Q: What surface of the target does this binder cover?

A: The target is a DUF6547 family protein from Clostridium, and the binder, a nanobody, lies across helices and adjoining loops that mix serines, acidic residues and hydrophobic side chains. Every structure and binding outcome here is computed, not measured.

Q: Here are the sequences, each numbered sequentially rather than by an antibody scheme.

Target: MEKGLLYYKEFIDKLVDMSKSCTDANNIKNGSYPKVAVYQNMNAILEKLSQEERQVLSDSIQSCYSSAVFDVLSYLEWLSCCRNMQISIDGEILSSSTFEGFSDDFIGRSNDWEWPK

Starting nanobody: QVQLVESVGGLVQPGDSLRLSCAASGPPRSYYNMAWFRQVPGKEREFVSHIDFLGFTKYADSVEGRFTISRDSAKRTVYLQMNTLAPEDTAAYYCAAISRLYVLNVRPEDASSWGQGTLVTVSS

Co-folded model of the target and the binder:
């Protein structure tokens, strides 16, 4: 009931926070990955790019990362709507029926949209 | 249902500036993932600018440096600031809600909703 609504808001807001924590985007923007063998070629590429070029690439990677979360939420939304999937946390079923849906709530909360009332 | 309402365009002189607005109704995707296109009669709609849900912007080469896309999410409105207008910018301008969050190049087929279009005329 009220817990299911609260847990749903926390679920979406946590996913928003996670979606914005893209390590690859930060490494690219800052110009380097950790200095280990697996990243040597990427670091060599980044050394050739200007700060402006790295920012463009970083933005693209961040967008792709956040969009993957959106895509998963869109599928879960379809399962909830059309296959009666339910998510529960600590025995409380998450309730999203009064909002815009998993994916649109994610988009809104990724920005300055506020939870209704 | 998503509705996109564009501001009134105008007739301007070369070198002038004009700002278009597009107010959206509907779910968050309809005002956090928006693009502008333009169309000259007899040609296909041409990409102008895009602002994605993270605020990242992209521009067509022909307008980069002169046009700026921005968003006022409190008003659910996207703007296109057009500076240093030239006769070749004369077109009907359309705002569009883009259904895909990640696209390298936004195309007209990526739009889920369109505004009615607004005419911008730059005198020659």
């Amino acid at each position: 009931m009220e817990k299911g609504l609260l847990y749903y808001k926390e679920f979406i807001d946590k996913l928003v926070d996670m979606s914005k924590s893209c390590t690859d985007a930060n490494n690219i923007k800052n110009g380097s990955y950790p200095k280990v063998a697996v990243y040597q070629n990427m670091n060599a590429i980044l050394e050739k790019l200007s700060q402006e070029e790295r920012q463009v690439l970083s933005d693209s990677i961040q967008s792709c990362y956040s969009s993957a979360v959106f895509d998963v939420l869109s599928y879960l939304e379809w399962l909830s709507c059309c296959r009666n999937m339910q998510i529960s946390i600590d025995g409380e079923i998450l309730s999203s029926s009064t909002f815009e849906g998993f994916s649109d709530d994610f988009i809104g909360r990724s920005n300055d949209w506020e939870w209704p009332k | 249902q998503v509705q996109l309402v564009e501001s009134v365009g105008g007739l301007v002189q070369p070198g002038d500036s004009l700002r278009l607005s597009c107010a959206a109704s509907g779910p968050p995707r309809s005002y956090y993932n928006m693009a502008w296109f333009r169309q000259v009669p007899g040609k296909e709609r041409e990409f102008v600018s895009h602002i994605d849900f993270l605020g990242f912007t992209k521009y067509a080469d022909s307008v980069e440096g002169r046009f700026t896309i921005s968003r006022d999410s409190a008003k659910r409105t996207v703007y296109l600031q057009m500076n240093t207008l030239a006769p070749e910018d004369t077109a009907a301008y359309y705002c569009a809600a883009i259904s895909r969050l990640y696209v390298l190049n936004v195309r007209p087929e990526d739009a889920s909703s369109w505004g009615q279009g607004t005419l911008v005329t730059v005198s020659s």

Each design alters the template, meaning the best nanobody so far. What comes of changing phenylalanine 56 to threonine and leucine 101 to asparagine?

A: Computed binding goes down. Phe56 in CDR2 rests on target Asp59, Gln62 and Ser63, and Leu101 in CDR3 on target Ser67, Phe70 and Ile107. The new design has no reliable placement, and neither replacement can be blamed alone.

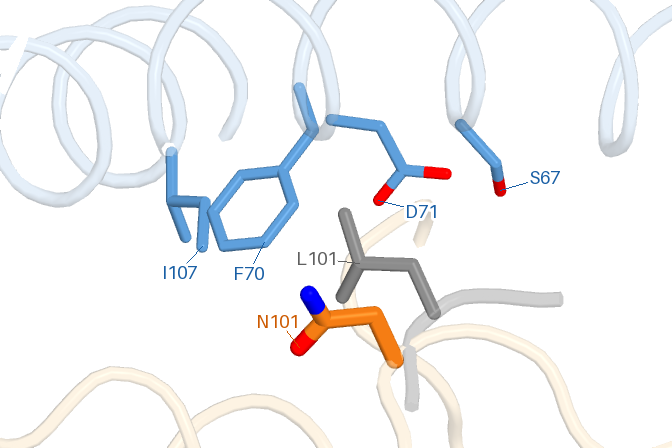
Leucine 101 to asparagine, old side chain gray and new orange, with target Ser67, Phe70 and Ile107 in blue. The close-ups each come from a single predicted structure, whose polar contacts are dashed; the text follows the consensus of the predictions, so the two can differ.

Q: What about tyrosine 31 to aspartate, in CDR1?

A: Predicted affinity is lower. Tyr31 only grazes target Trp113, and the aspartate's position is uncertain, so contacts don't explain the drop.

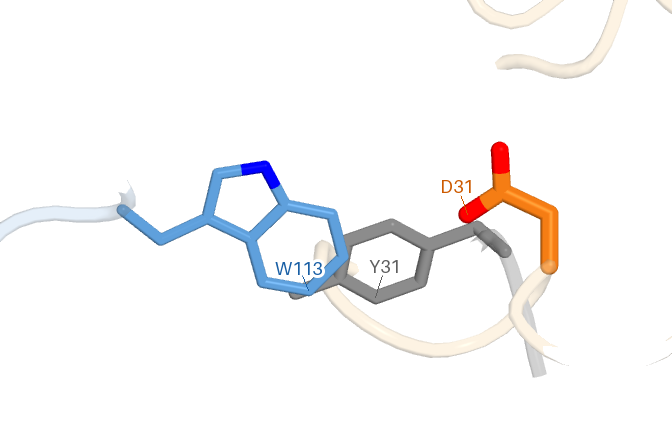
Tyrosine 31 to aspartate, beside target Trp113.

Q: And phenylalanine 53 to isoleucine with leucine 101 to phenylalanine?

A: The pair is predicted to weaken binding. Phe53 in CDR2 lies against target Ser66 and Ser110, its backbone hydrogen-bonding to Asn111, while Leu101 meets target Phe70 and Ile107. Both positions stay hydrophobic, so shape may matter, but no dependable structure emerges.

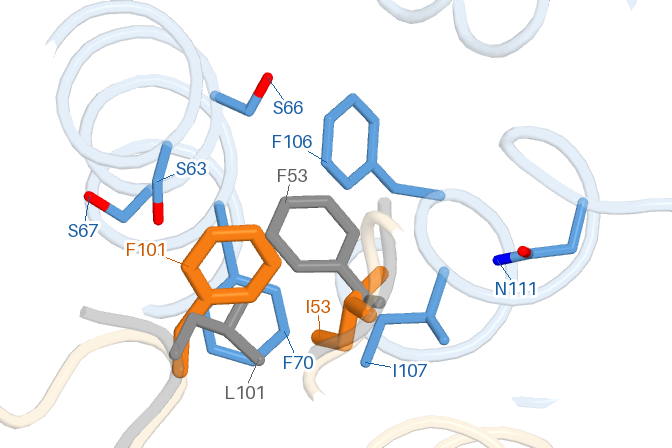
Phenylalanine 53 to isoleucine and leucine 101 to phenylalanine, near target Ser66, Phe70, Ile107 and Asn111.

Q: What does proline 28 to asparagine do in CDR1?

A: Predicted affinity increases greatly, and this becomes the template. Proline sits against target Glu100, Asp104, Ile107 and Gly108. Asparagine keeps the last three, reaches Trp113, and adds hydrogen bonds from its backbone to Glu100 and from its side chain to Asp104's backbone. Proline can donate neither, which plausibly explains the gain.

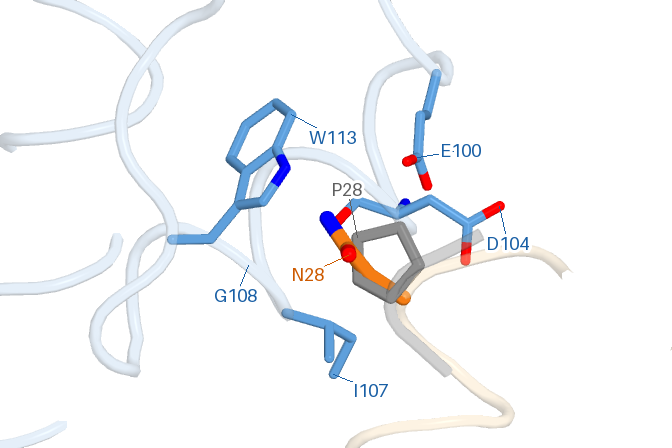
Proline 28 to asparagine, among target Glu100, Asp104, Ile107 and Trp113.

Q: With Asn28 in place, how does phenylalanine 56 to arginine fare?

A: Predicted affinity decreases. Arginine hydrogen-bonds to target Ser63 and the backbone of Asp59, but loses the ring's contact with Gln62. Those bonds may not repay the cost of restraining a long, charged side chain.

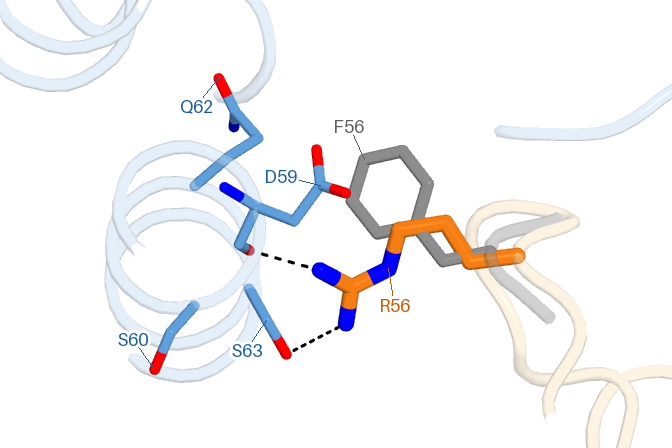
Phenylalanine 56 to arginine, with target Asp59, Gln62 and Ser63.

Q: And tyrosine 32 to phenylalanine, in CDR1?

A: Computed binding goes down sharply. The ring still touches target Ile107, Asn111 and Trp113, but the hydrogen bond to Asp112 and the contact with Gly108 vanish. Only a hydroxyl is removed, suggesting that this polar tip helps seat the ring.

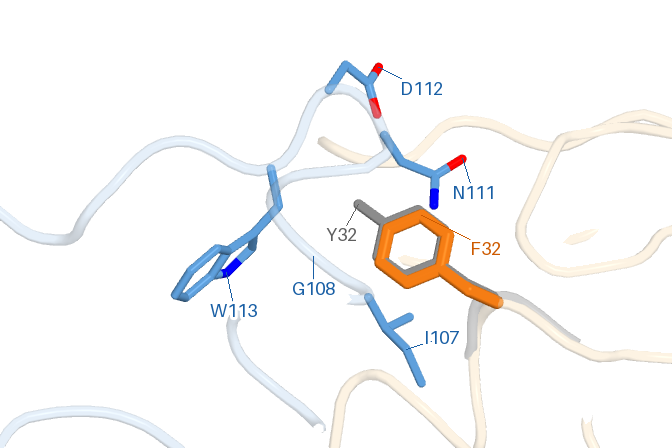
Tyrosine 32 to phenylalanine, with target Ile107, Asp112 and Trp113.

Q: What about leucine 54 to tyrosine, in CDR2?

A: Predicted affinity is much lower. Leucine fits against target Gln62, Ser63 and Ser66. The larger ring may crowd that helix, though the design cannot be placed with confidence.

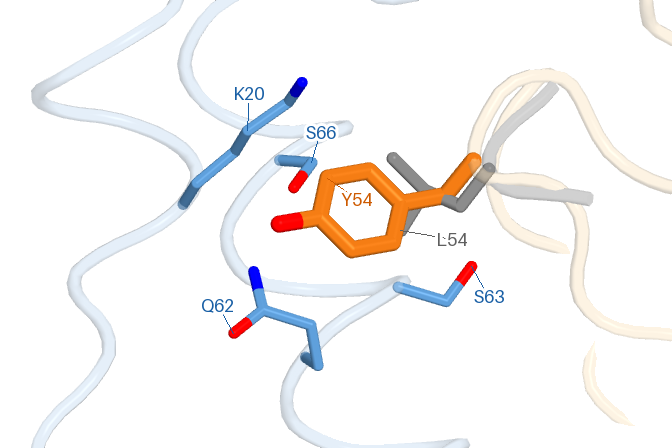
Leucine 54 to tyrosine, near target Gln62, Ser63 and Ser66.

Q: Suppose CDR3 takes both leucine 101 to phenylalanine and tyrosine 102 to phenylalanine?

A: That is predicted to weaken binding considerably. Phe101 keeps target Phe70 and Ile107 and adds Ser67, while Phe102 keeps target Ser63 and Cys64 but loses Ser60. The added bulk, the missing hydroxyl or both could be responsible.

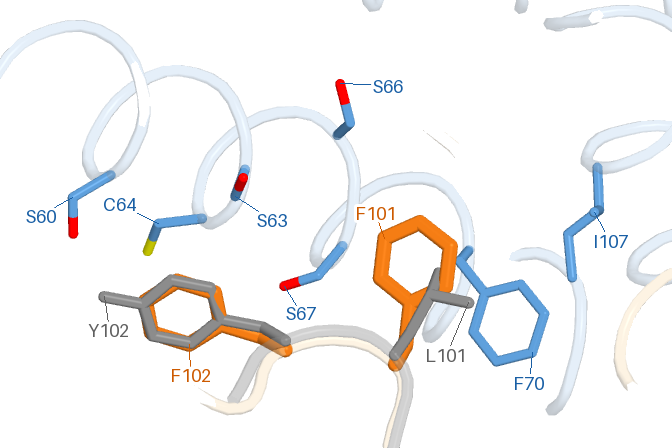
Leucine 101 and tyrosine 102 each to phenylalanine, with target Ser60, Ser63, Phe70 and Ile107.

Q: What does phenylalanine 56 to threonine do alone?

A: Computed binding is about unchanged, and the template keeps Phe56. Threonine merely brushes target Asp59, whereas the ring lies on Asp59 and Gln62, so that packing seems to contribute little.

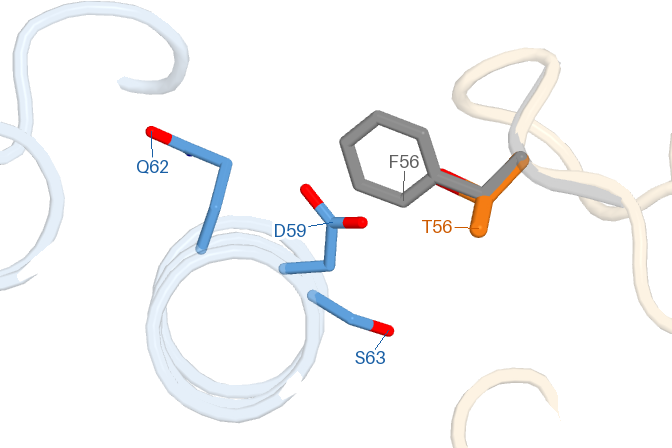
Phenylalanine 56 to threonine, beside target Asp59 and Gln62.

Q: How about tyrosine 31 to phenylalanine with tyrosine 102 to histidine?

A: Computed binding goes up, and both enter the template. Neither residue at 31 touches the target steadily. His102 gives up target Ser60, stays against Ser63 and Cys64, and gains a hydrogen bond to Ser63. A compact polar ring may suit that serine, but the two replacements aren't separated.

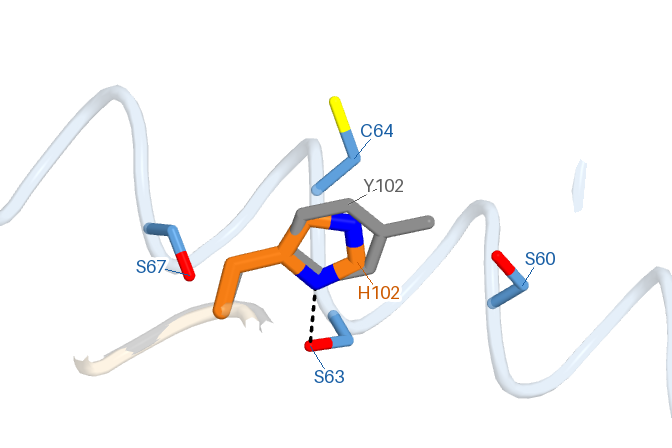
Tyrosine 102 to histidine, with target Ser60, Ser63 and Cys64.

Q: From there, what follows from tyrosine 32 to leucine?

A: Predicted affinity decreases steeply. In this template Tyr32 packs against target Ile107, Gly108, Asn111 and Trp113. Leucine yields no trustworthy arrangement, and hydrophobicity alone appears insufficient.

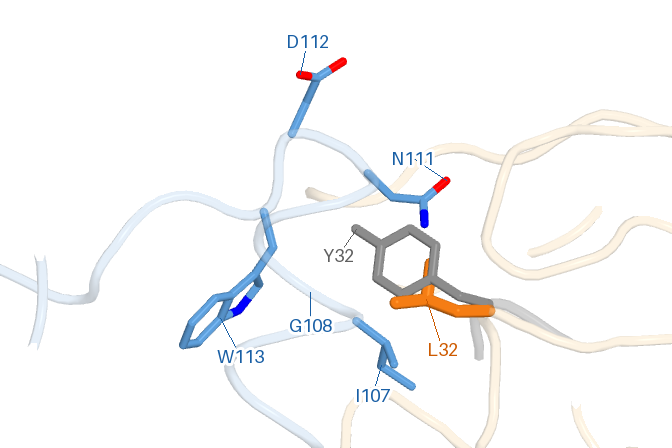
Tyrosine 32 to leucine, near target Ile107, Asn111 and Trp113.

Q: And tyrosine 32 to asparagine?

A: Predicted affinity is far lower, with the binding geometry unresolved. Asparagine is polar but probably too short to span the surface that tyrosine covers.

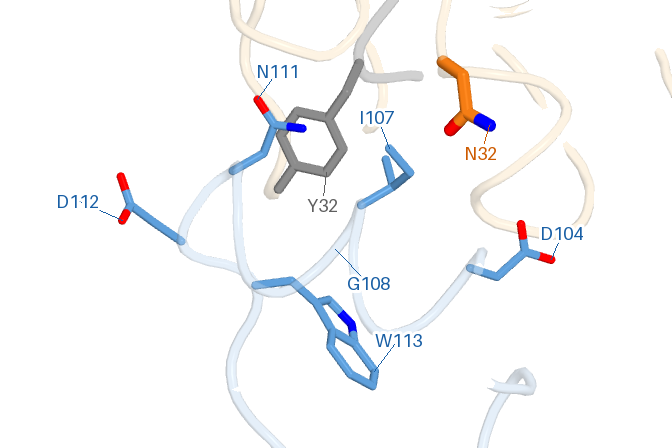
Tyrosine 32 to asparagine, near target Ile107, Asp112 and Trp113.

Q: What of phenylalanine 53 to lysine with leucine 54 to serine?

A: Computed binding goes down a long way. The original pair covers target Gln62, Ser63, Ser66 and Ile107. Polar replacements probably sacrifice that hydrophobic packing, although their own contacts are uncertain.

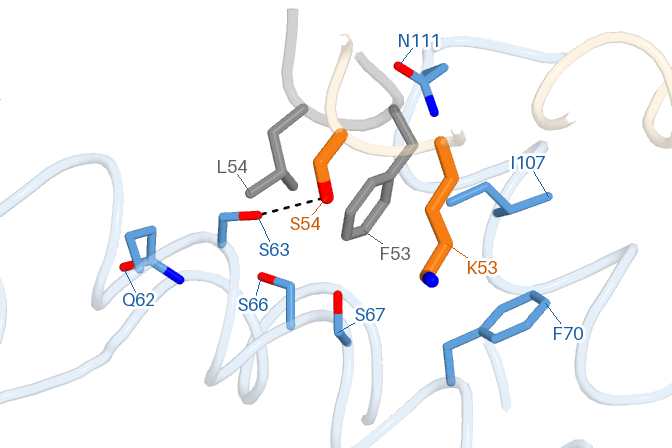
Phenylalanine 53 to lysine and leucine 54 to serine, with target Gln62, Ser66 and Ile107.

Q: And phenylalanine 53 to histidine?

A: It is predicted to weaken binding. Histidine retains the backbone hydrogen bond to target Asn111 and the contact with Ile107, but loses Ser66. The larger, less polar phenyl ring seems to fill this spot better.

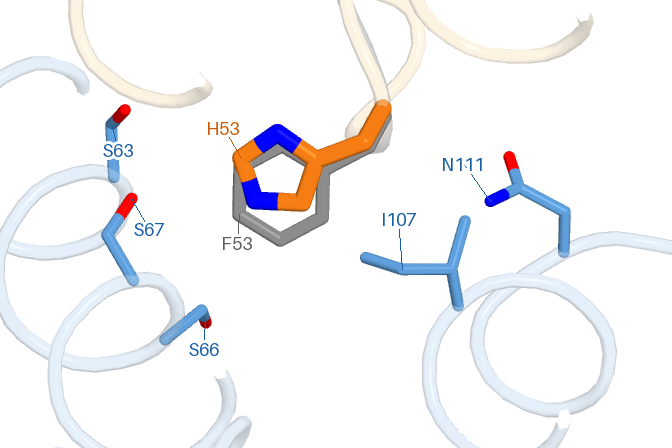
Phenylalanine 53 to histidine, among target Ser66, Ile107 and Asn111.

Q: How does proline 27 to leucine fare with phenylalanine 56 to serine?

A: Predicted affinity decreases greatly, and no clear pose emerges. Pro27 in CDR1 only skims target Glu100 and Asp104, and Phe56's packing on target Asp59 and Gln62 looks dispensable, so contacts explain little. Proline might shape its loop, but its effect isn't isolated.

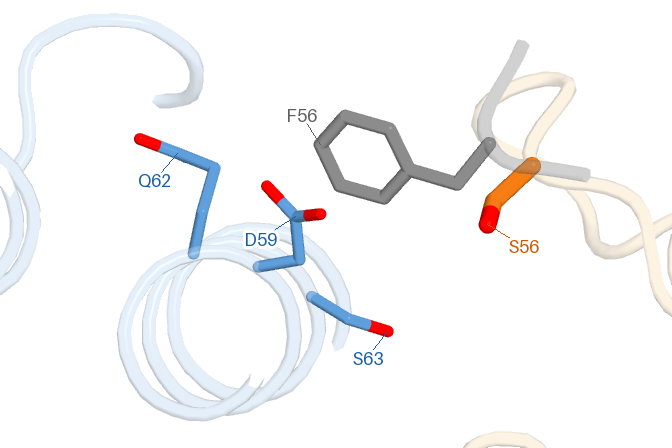
Phenylalanine 56 to serine, near target Asp59 and Gln62.

Q: What about aspartate 52 to histidine, in CDR2?

A: Predicted affinity is higher, and His52 joins the template. Aspartate hardly reaches target Ser63 here, while histidine packs against it and forms a hydrogen bond. The binder's His102 now bonds to that serine through its backbone instead, and its Leu104 gains contact with target Asp59. Shedding a negative charge near an acidic surface may also help.

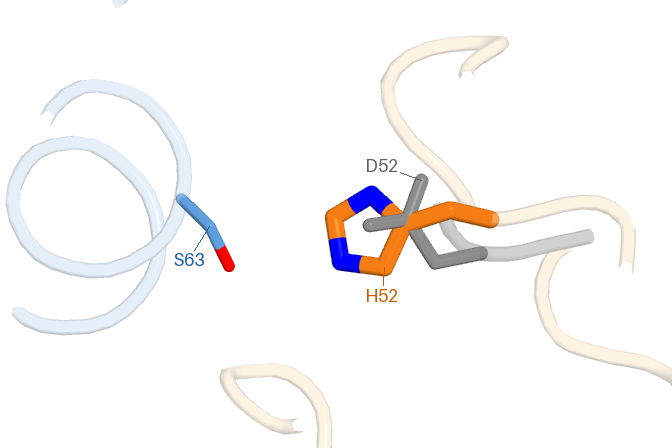
Aspartate 52 to histidine, beside target Ser63.

Q: And proline 27 to asparagine with tyrosine 32 to serine?

A: Computed binding goes down markedly. Asn27 gains a hydrogen bond to target Asp104, but Ser32 touches only target Ile107, losing tyrosine's other packing and its hydrogen bonds to Asp112 and Trp113's backbone. The single replacements at 32 make that loss the likelier cause.

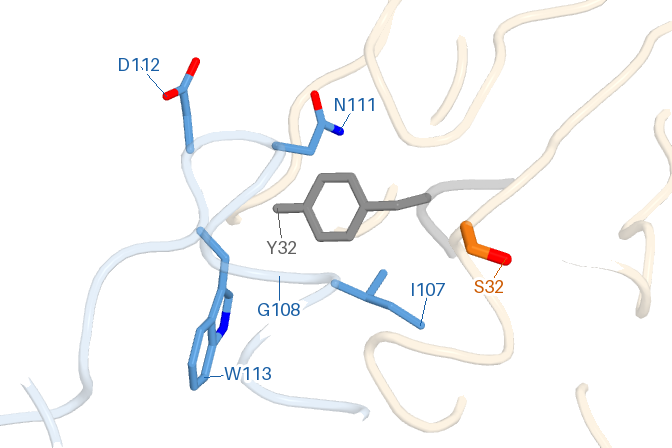
Tyrosine 32 to serine, with target Ile107, Asp112 and Trp113.

Q: What does asparagine 28 to threonine do?

A: It is predicted to weaken binding greatly. Threonine hydrogen-bonds to target Glu100 through both backbone and side chain, but loses the bond to Asp104's backbone and the contacts with Gly108 and Trp113. Asparagine's advantage therefore seems to involve its amide, beyond simply removing proline.

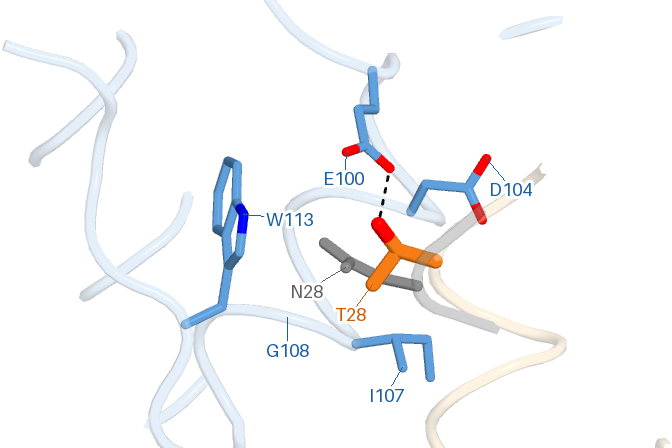
Asparagine 28 to threonine, among target Glu100, Asp104, Gly108 and Trp113.

Q: Which design comes out best overall?

A: The one combining proline 28 to asparagine, tyrosine 31 to phenylalanine, aspartate 52 to histidine and tyrosine 102 to histidine. Its predicted affinity is far higher than the starting nanobody's, and its interface is modelled with confidence.

Final nanobody: QVQLVESVGGLVQPGDSLRLSCAASGPNRSFYNMAWFRQVPGKEREFVSHIHFLGFTKYADSVEGRFTISRDSAKRTVYLQMNTLAPEDTAAYYCAAISRLHVLNVRPEDASSWGQGTLVTVSS

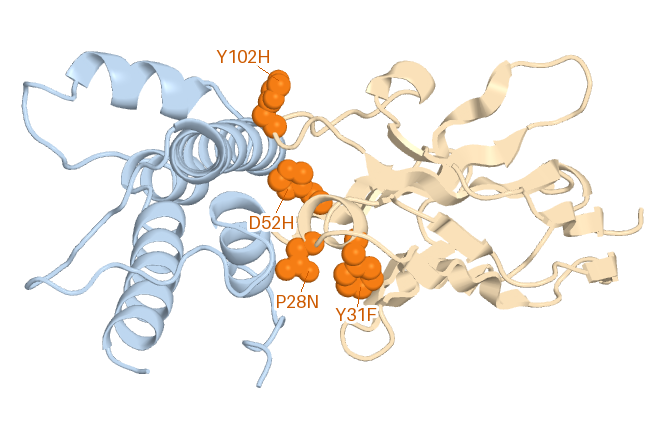
The final complex, target pale blue and binder pale orange, with side chains that differ from the start as orange spheres.

Q: So what does this target want from a binder?

A: The predictions favor an amide at 28, reaching the backbone of target Asp104, and tyrosine at 32, with both ring and hydroxyl, beside target Asp112 and Trp113. Between them, Arg29, never varied, forms a salt bridge with target Asp104. They also favor hydrophobic side chains of particular shape: phenylalanine at 53, leucine at 54 and probably leucine at 101, which changes only in paired replacements. Near target Ser63 they favor compact hydrogen-bonding rings, His52 and, less certainly, His102.

Position 56 tolerates threonine, but arginine lowers predicted affinity. The other things to avoid are aspartate at 31, tyrosine at 54, polar replacements at 53 and, above all, giving up Asn28 or Tyr32.